Researcher: The target is a DUF3806 domain-containing protein from Corynebacterium, possibly just one domain of it. The antibody Fv faces a site of helices, strands and loops.

Target: MLSMDIQQLDAETTAWKDSLLRAAQEAGFHFEPPKLFEDFETMVEQYKQAAASDPDIDVTDIQQMWGIVVGEYLREKMGMEWVVITDDYGTDLAILATAPNGDHVYSCPIIVVGKRFSPDYEPGQLEFFCNQFMVTSLAQLQ

Starting Fv: VH: EVQLEESGGGLVTPGGSLRLSCAASGYKVSLYEFSWVRQTPEKRLEWVAFIYRGEGSTSYPDTVKGRFTISRDDAKNTLYLQMSSLQSEDTAMYYCTREKTTSLEYWGRGTTLTVSS VL: QAVVTQESALTTSPGETVTLTCRSSTGVVISLPELNWVQEKPDHLFTGLIGAAFNRMAGVPVRFSGSLIGGKAALTITGAQTEDEAIYFCALDYRNGYVFGGGTKLTVL

This is the structural model for those sequences.
């Protein structure tokens, strides 16, 4: 059985998350489809071009910002909350809801985005994940 | 064509150390995500290490955390798994894998570690 | 540690359709739709078959298909062949790692 610790965000983590949301807003990025995914894919194409000449380019801040943007979209759409989860696989920021039967439904959006912010990325992959996450989560939360 | 080739396996006594290597060809390792996965004598697969592309942040399950370190040498285009404090439970065939955006598409042929007194 | 459960063994015959299943434990959810299927043939030869629960990887025969229903993933082999005798693992993409099922030994007689 998976053992998982769930903690509310502390003030420092909340401020950090909010600063990334503000950075995305100030950059003019959109938090709703279809433009959310269009903005993301534009950034991935810029990354692919930059990575072709600098394979070690550090995109950590951008990946975290996009993880927070995507996570906030899903959180609002699904009525979820930001939490920190810890289990045998590590400690990560997540969006989470609890089903009536006590099961947790969650995603770690910085990880989800980070894996898609890659040279192998194909258009539509992030939207496919988000749509499948919402469909399967709704079924479980009912 | 061979894209991943593991090496460095062998026989080690409990408490010992060993470094596995995974040579990649045809692409730059810093652009991709890699994992080490092991298959135990009981035929169970276990994920043991992960390295992100680019700056190379790493992740491990609790069973090996603090004992195993995945690393990357971009100049040699090679991944490593440094293992220490080895125990009999670490006996396995170790595979290097490369993700294609969340898919375990590419597997090496594996290298064997035996931990025995 | 997360638990992913598969049938331990299944037997089928050439030409028949067989379905292998994979489910995660409670609390680790089908809401993570990035499940893989991997085939192990003799001499430790691992081949990726299905990614993202549905997508055949390059070079994989069309008789292999993946689906996701509820908290359960399925690998279906339509028209099984003798060379399909192998061990099949599901692998849940979980956090930065993978949670593997115990593997299903498929015998084709």
């Amino acid at each position: 059985m998976l053992s998982m610790d769930i903690q509310q965000l502390d003030a420092e983590t909340t401020a950090w998350k909010d600063s990334l949301l503000r950075a995305a807003q100030e950059a003019g990025f959109h938090f709703e489809p279809p433009k959310l995914f269009e903005d993301f894919e534009t950034m991935v194409e810029q990354y692919k071009q930059a990575a072709a000449s600098d394979p070690d380019i550090d995109v950590t801040d951008i990946q975290q910002m996009w993880g927070i943007v995507v996570g906030e979209y899903l959180r609002e759409k699904m009525g979820m909350e930001w939490v920190v989860i810890t289990d045998d696989y590590g400690t990560d920021l997540a969006i989470l809801a609890t089903a009536p039967n006590g099961d947790h439904v969650y995603s770690c959006p910085i990880i989800v985005v980070g894996k898609r912010f890659s040279p192998d990325y194909e258009p539509g992959q992030l939207e496919f994940f988000c749509n499948q996450f919402m469909v399967t989560s709704l079924a479980q939360l009912q | 064509e061979v894209q991943l080739e593991e090496s460095g396996g062998g026989l080690v006594t409990p408490g010992g150390s060993l470094r596995l290597s995974c040579a990649a060809s045809g692409y730059k390792v810093s652009l991709y995500e890699f994992s080490w996965v092991r298959q135990t004598p009981e035929k169970r697969l276990e994920w043991v290490a992960f390295i992100y592309r680019g700056e190379g942040s790493t992740s491990y399950p609790d069973t090996v955390k603090g004992r195993f370190t995945i690393s990357r040498d971009d100049a040699k285009n090679t991944l490593y798994l440094q293992m220490s404090s080895l125990q009999s439970e670490d006996t396995a065939m170790y595979y290097c894998t490369r993700e294609k955006t969340t898919s375990l598409e590419y597997w090496g042929r594996g290298t064997t570690l035996t931990v025995s007194s | 540690q997360a638990v992913v459960t598969q049938e331990s063994a299944l037997t089928t015959s050439p030409g028949e359709t067989v379905t292998l299943t994979c489910r995660s434990s409670t609390g680790v959810v089908i809401s993570l739709p990035e499940l893989n299927w991997v085939q192990e043939k003799p001499d430790h030869l691992f081949t990726g078959l299905i990614g993202a629960a549905f997508n055949r990887m390059a070079g994989v025969p069309v008789r292999f298909s993946g689906s996701l229903i509820g908290g359960k993933a399925a690998l279906t082999i339509t028209g099984a062949q003798t060379e399909d005798e192998a061990i099949y693992f599901c692998a849940l993409d979980y956090r930065n790692g993978y949670v593997f099922g115990g593997g299903t030994k498929l015998t084709v007689l």

Modeller: Every structure and binding effect here is computed, with no experimental test. Binder residues carry HC or LC, for heavy or light chain, and are numbered sequentially along each; other residues are the target's.

Researcher: What does HC Arg53→His do?

Modeller: The arginine hydrogen-bonds to the Gly114 and Phe117 backbones and rests against Ser118. Predicted binding is improved, making this the reference. Histidine gives up Gly114 but adds hydrogen bonds to Tyr47 and Gln63, so a compact polar ring may fit better.

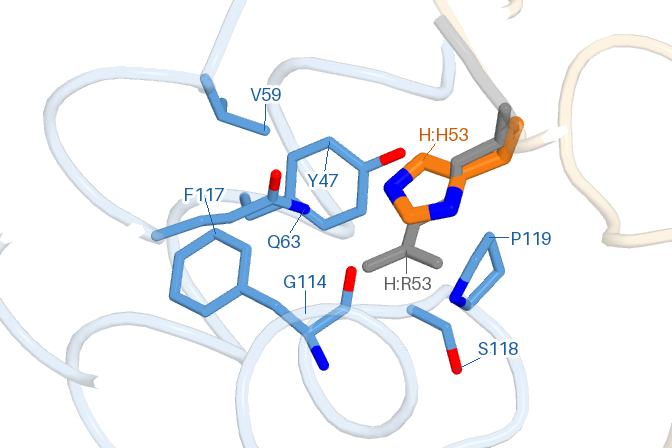
HC Arg53→His near Tyr47, Gln63 and Phe117, with the old side chain gray, the new orange and target residues blue. In every panel, a dashed line is a polar contact in that particular model; the text goes by what most predictions agree on, which may be fewer bonds.

Researcher: And LC Val29→Phe with LC Arg95→Lys?

Modeller: The valine grazes Tyr106; the arginine forms salt bridges with Asp87 and Asp92. The pair brings a predicted gain and is carried forward. Phenylalanine lies against Val105 and Gln140, its backbone bonding to His104. Lysine keeps both bridges and adds Cys108 and Ile111. Closer packing could explain it, though neither substitution is isolated.

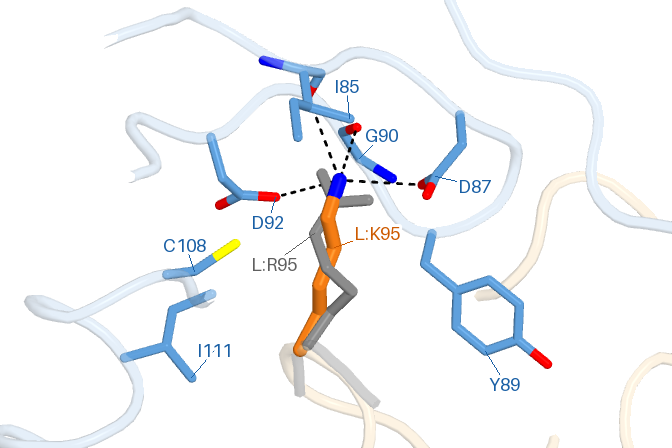
LC Arg95→Lys with Asp87, Asp92, Cys108 and Ile111.

Researcher: What about HC Tyr52→Thr, HC Glu55→Gly and LC Pro33→Val?

Modeller: The tyrosine hydrogen-bonds to Gln63 and Gly114, the glutamate touches Asp56, and the proline meets Gln132. Predicted binding is unchanged, so the reference stays. Both HC positions let go, while valine adds Phe128 and Phe129, perhaps compensating.

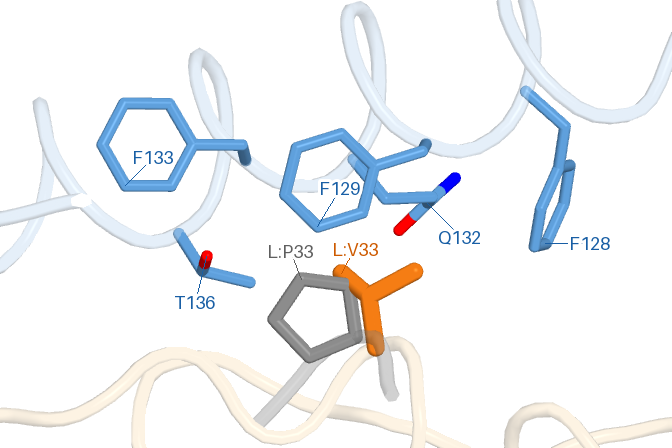
LC Pro33→Val beside Phe128, Phe129 and Gln132.

Researcher: Take HC Arg98→Tyr, HC Lys100→Thr and LC Lys95→Gln.

Modeller: HC Arg98 has no steady contact, HC Lys100 brushes Asp120 and Glu122, and LC Lys95 bridges Asp87 and Asp92. The result is a large predicted loss. Tyrosine hydrogen-bonds to Asp120 and glutamine to Asp87, but both salt bridges disappear, plausibly the main cost.

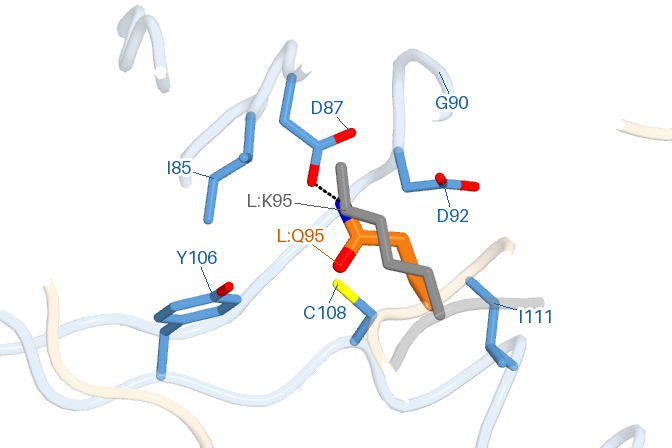
LC Lys95→Gln near Asp87, Asp92 and Ile111.

Researcher: How does LC Phe29→Leu with LC Lys95→Asn fare?

Modeller: The phenylalanine sits on Val105 and Gln140, and the lysine pairs with the two aspartates. By the model, this variant is far less likely to bind. Leucine preserves the ring's contacts, whereas short, neutral asparagine reaches neither aspartate, again suggesting that the charge matters.

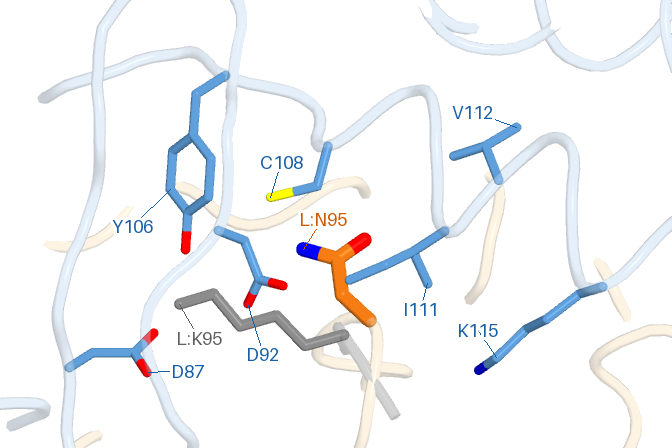
LC Lys95→Asn with Asp87, Asp92, Ile111 and Lys115.

Researcher: And LC Asn96→Tyr alone?

Modeller: Asparagine only skims Ile111 and Lys115. The design ranks about level and is not kept. The ring settles on Ile111, apparently too little to matter alone.

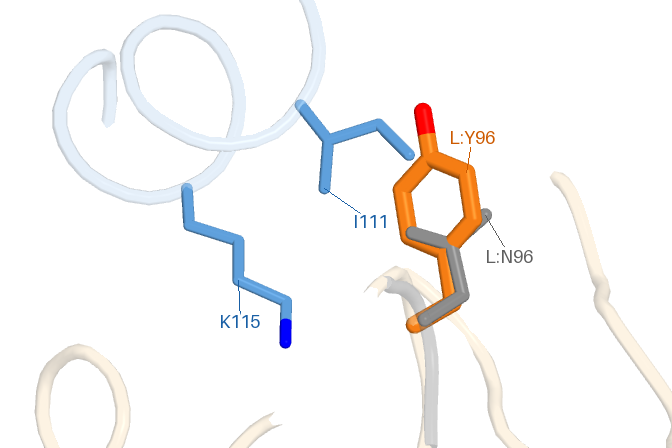
LC Asn96→Tyr beside Ile111 and Lys115.

Researcher: What about LC Pro33→Val by itself?

Modeller: Proline contacts Gln132. Predicted binding is essentially unchanged, and the reference stands. Valine adds a hydrophobic contact with Phe129, without evident benefit.

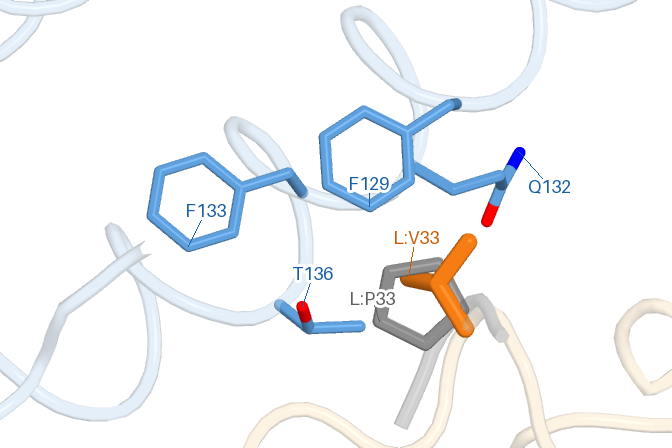
LC Pro33→Val near Phe129 and Gln132.

Researcher: This round combines HC Tyr32→Met, HC Gly54→Trp and LC Gly97→Ile.

Modeller: All three make only glancing contact: HC Tyr32 with Asp120, HC Gly54 with Pro55 and Asp56, and LC Gly97 with Tyr89 and Lys115. Predicted binding is sharply reduced. Isoleucine meets Tyr89, the other two remain peripheral, and a few contacts elsewhere fade. That hardly explains the drop; bulky replacements for glycine may strain the loops.

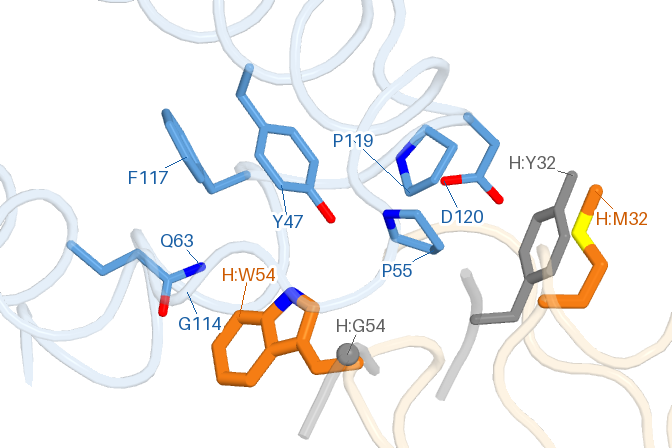
HC Gly54→Trp and HC Tyr32→Met with Tyr47, Gln63, Phe117 and Asp120.

Researcher: What of HC Tyr52→Phe, LC Phe54→Trp and LC Tyr94→Val?

Modeller: HC Tyr52 bonds to Gln63 and Gly114, LC Phe54 touches Phe128 and Gln132, and LC Tyr94 bonds to Asp87 and Tyr106. The ranking barely moves, so nothing is kept. Both tyrosines' hydrogen bonds vanish, and tryptophan retains only Gln132. Those bonds may be dispensable, or offset by a new salt bridge from HC Glu99 to Lys115.

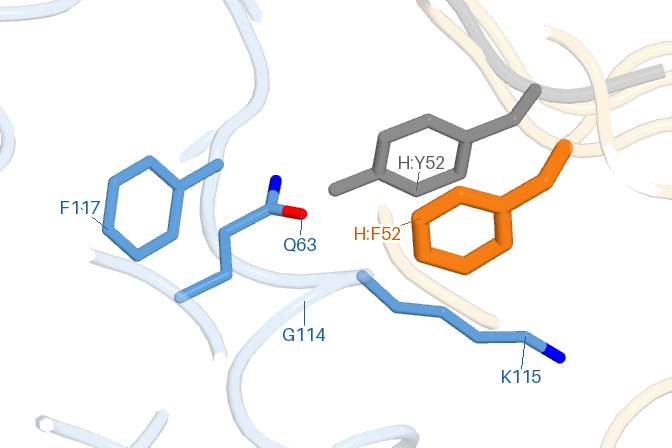
HC Tyr52→Phe beside Gln63, Gly114 and Lys115.

Researcher: And LC Pro33→Val, LC Glu34→Asp and LC Asn96→Tyr together?

Modeller: The proline touches Gln132, the glutamate bridges Arg116 and contacts Phe129, and the asparagine skims Ile111 and Lys115. This design ranks higher and becomes the reference. Valine covers Phe128, Phe129 and Gln132, aspartate keeps the bridge, and tyrosine meets Ile111. Valine and tyrosine were each neutral alone, so the shorter acid or the combination may be responsible.

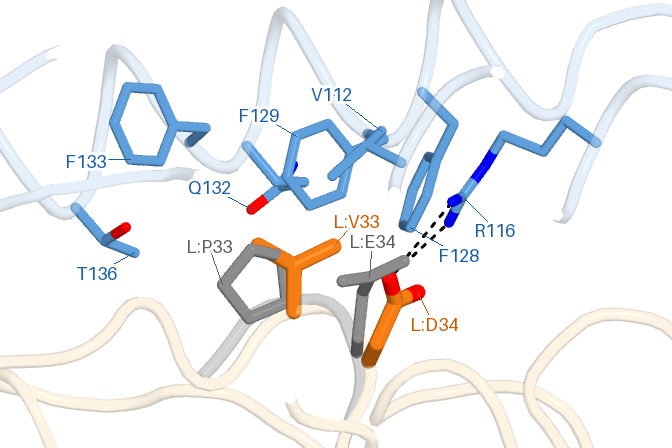
LC Pro33→Val and LC Glu34→Asp with Arg116, Phe128, Phe129 and Gln132.

Researcher: How about LC Asp34→Asn, LC Phe54→Leu and LC Tyr96→Arg?

Modeller: The aspartate pairs with Arg116, the phenylalanine rests on Phe128, and the tyrosine on Ile111. A predicted loss follows. Leucine holds Phe128 and arginine gains a bridge to Asp92, but asparagine offers Arg116 only a hydrogen bond. The missing charge may contribute, as may lost backbone bonds to Asp103 and His104.

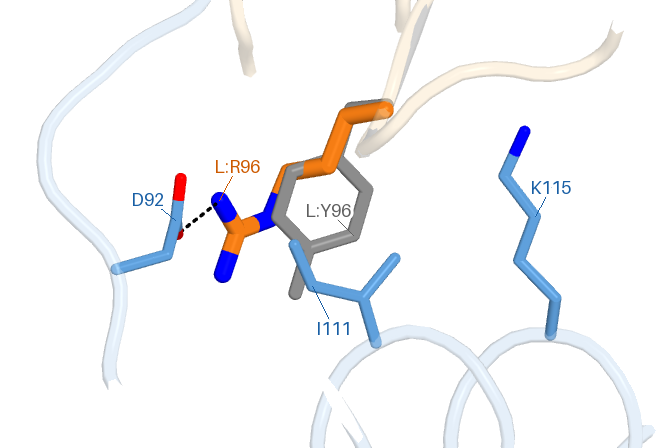
LC Tyr96→Arg near Asp92, Ile111 and Lys115.

Researcher: What happens with HC Tyr52→Arg and HC Ser59→Trp?

Modeller: The tyrosine bonds to Gln63 and the Gly114 and Phe117 backbones; the serine grazes Tyr89. Predicted binding holds steady, leaving the reference in place. Arginine keeps the backbone bonds and tryptophan finds no lasting partner. HC position 52 appears tolerant.

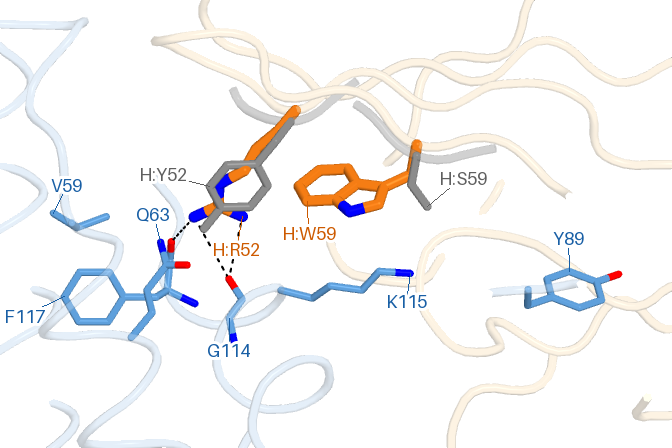
HC Tyr52→Arg and HC Ser59→Trp with Gln63, Tyr89, Gly114 and Phe117.

Researcher: Consider LC Tyr94→Glu, LC Lys95→Glu and LC Tyr96→Phe.

Modeller: LC Tyr94 bonds to Asp87 and Tyr106, LC Lys95 bridges Asp87 and Asp92, and LC Tyr96 contacts Ile111. The variant ranks far lower. Phenylalanine keeps Ile111, but both glutamates sit near Asp87, and LC Glu95 also faces Asp92. Repulsion probably replaces attraction.

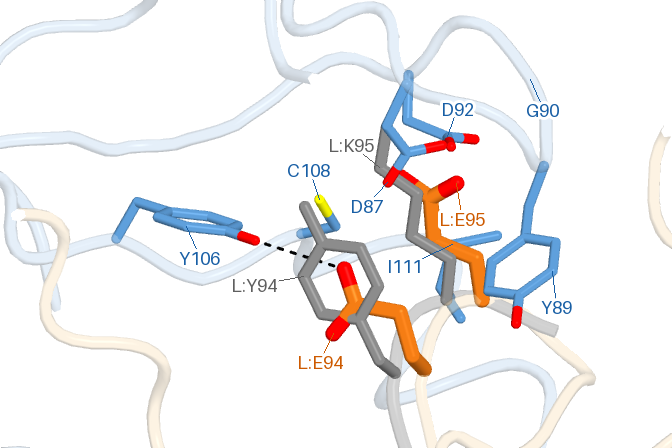
LC Lys95→Glu and LC Tyr94→Glu beside Asp87, Asp92 and Tyr106.

Researcher: And HC Gly56→Arg, LC Val28→Ala and LC Ser31→Thr?

Modeller: The glycine has no stable contact, the valine lies against Met4 and Tyr106, and the serine against Phe133. There is no clear predicted change, and the reference remains. Arginine finds no partner, alanine loosens its contacts, and threonine keeps Phe133, suggesting some latitude here.

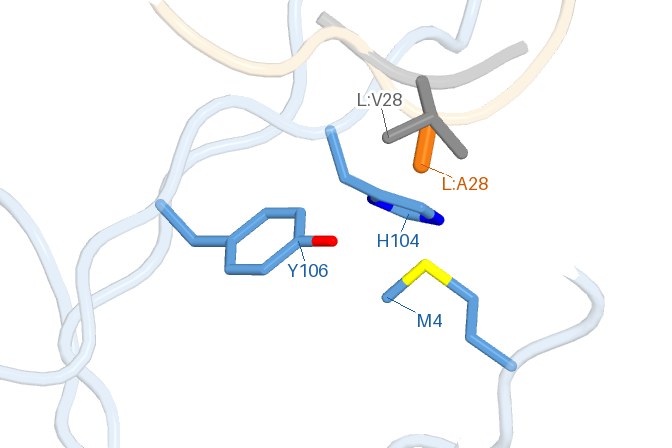
LC Val28→Ala near Met4, His104 and Tyr106.

Researcher: What about LC Phe29→Tyr, LC Asp34→Pro and LC Tyr94→Trp?

Modeller: The phenylalanine contacts Val105 and Gln140, the aspartate bridges Arg116, and the tyrosine bonds to Asp87 and Tyr106. Predicted binding is greatly reduced. LC Tyr29 adds a hydrogen bond to Gln140, and tryptophan keeps the one to Asp87 but loses that to Tyr106. Proline abandons Arg116 and may distort the loop, making it the likeliest cause, though unproven.

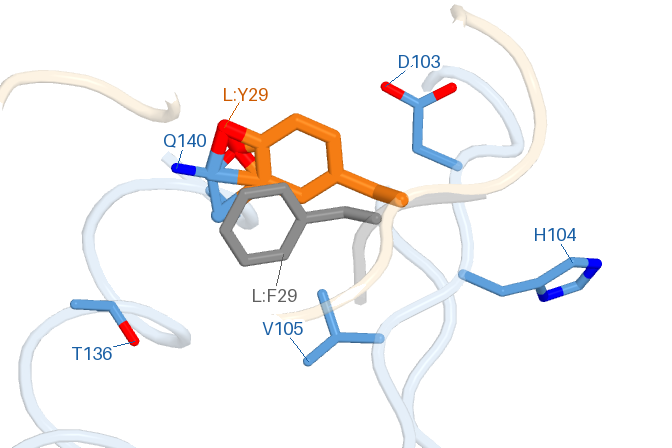
LC Phe29→Tyr with Asp103, His104, Val105 and Gln140.

Researcher: Which design comes out best overall?

Modeller: The one from round ten, carrying HC His53 with LC Phe29, LC Val33, LC Asp34, LC Lys95 and LC Tyr96. It ranks far above the start, with a confidently predicted interface.

Final Fv: VH: EVQLEESGGGLVTPGGSLRLSCAASGYKVSLYEFSWVRQTPEKRLEWVAFIYHGEGSTSYPDTVKGRFTISRDDAKNTLYLQMSSLQSEDTAMYYCTREKTTSLEYWGRGTTLTVSS VL: QAVVTQESALTTSPGETVTLTCRSSTGVFISLVDLNWVQEKPDHLFTGLIGAAFNRMAGVPVRFSGSLIGGKAALTITGAQTEDEAIYFCALDYKYGYVFGGGTKLTVL

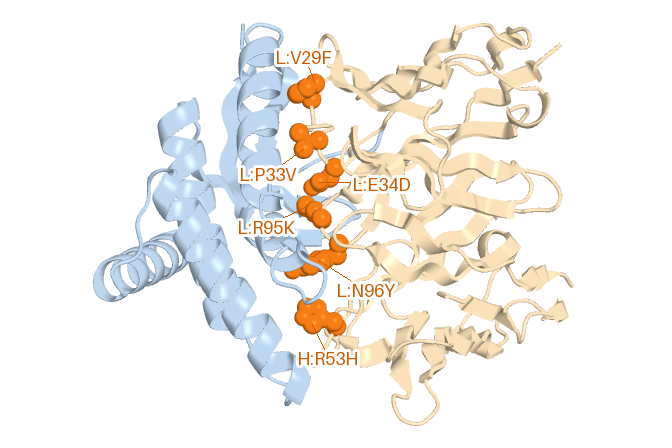
The final complex, target pale blue and binder pale orange, with side chains that differ from the start as orange spheres.

Researcher: So what does this target want from a binder?

Modeller: The predictions favor matched charges: a long positive side chain at LC 95 for Asp87 and Asp92, and an acid at LC 34 for Arg116. Every variant removing either charge ranks lower, though always alongside other substitutions. LC Asp93 also pairs with Lys115 throughout the best design's interface model.

Histidine at HC 53, beside Tyr47, is the one substitution with an isolated predicted gain. The best design also has hydrophobic side chains at LC 29 against Val105, LC 33 against Phe128 and Phe129, and LC 96 against Ile111, while HC 52 seems forgiving. The predictions argue against acids facing Asp87 and Asp92, neutral residues at LC 34 or LC 95 and, more tentatively, bulk in place of the glycines at HC 54 and LC 97.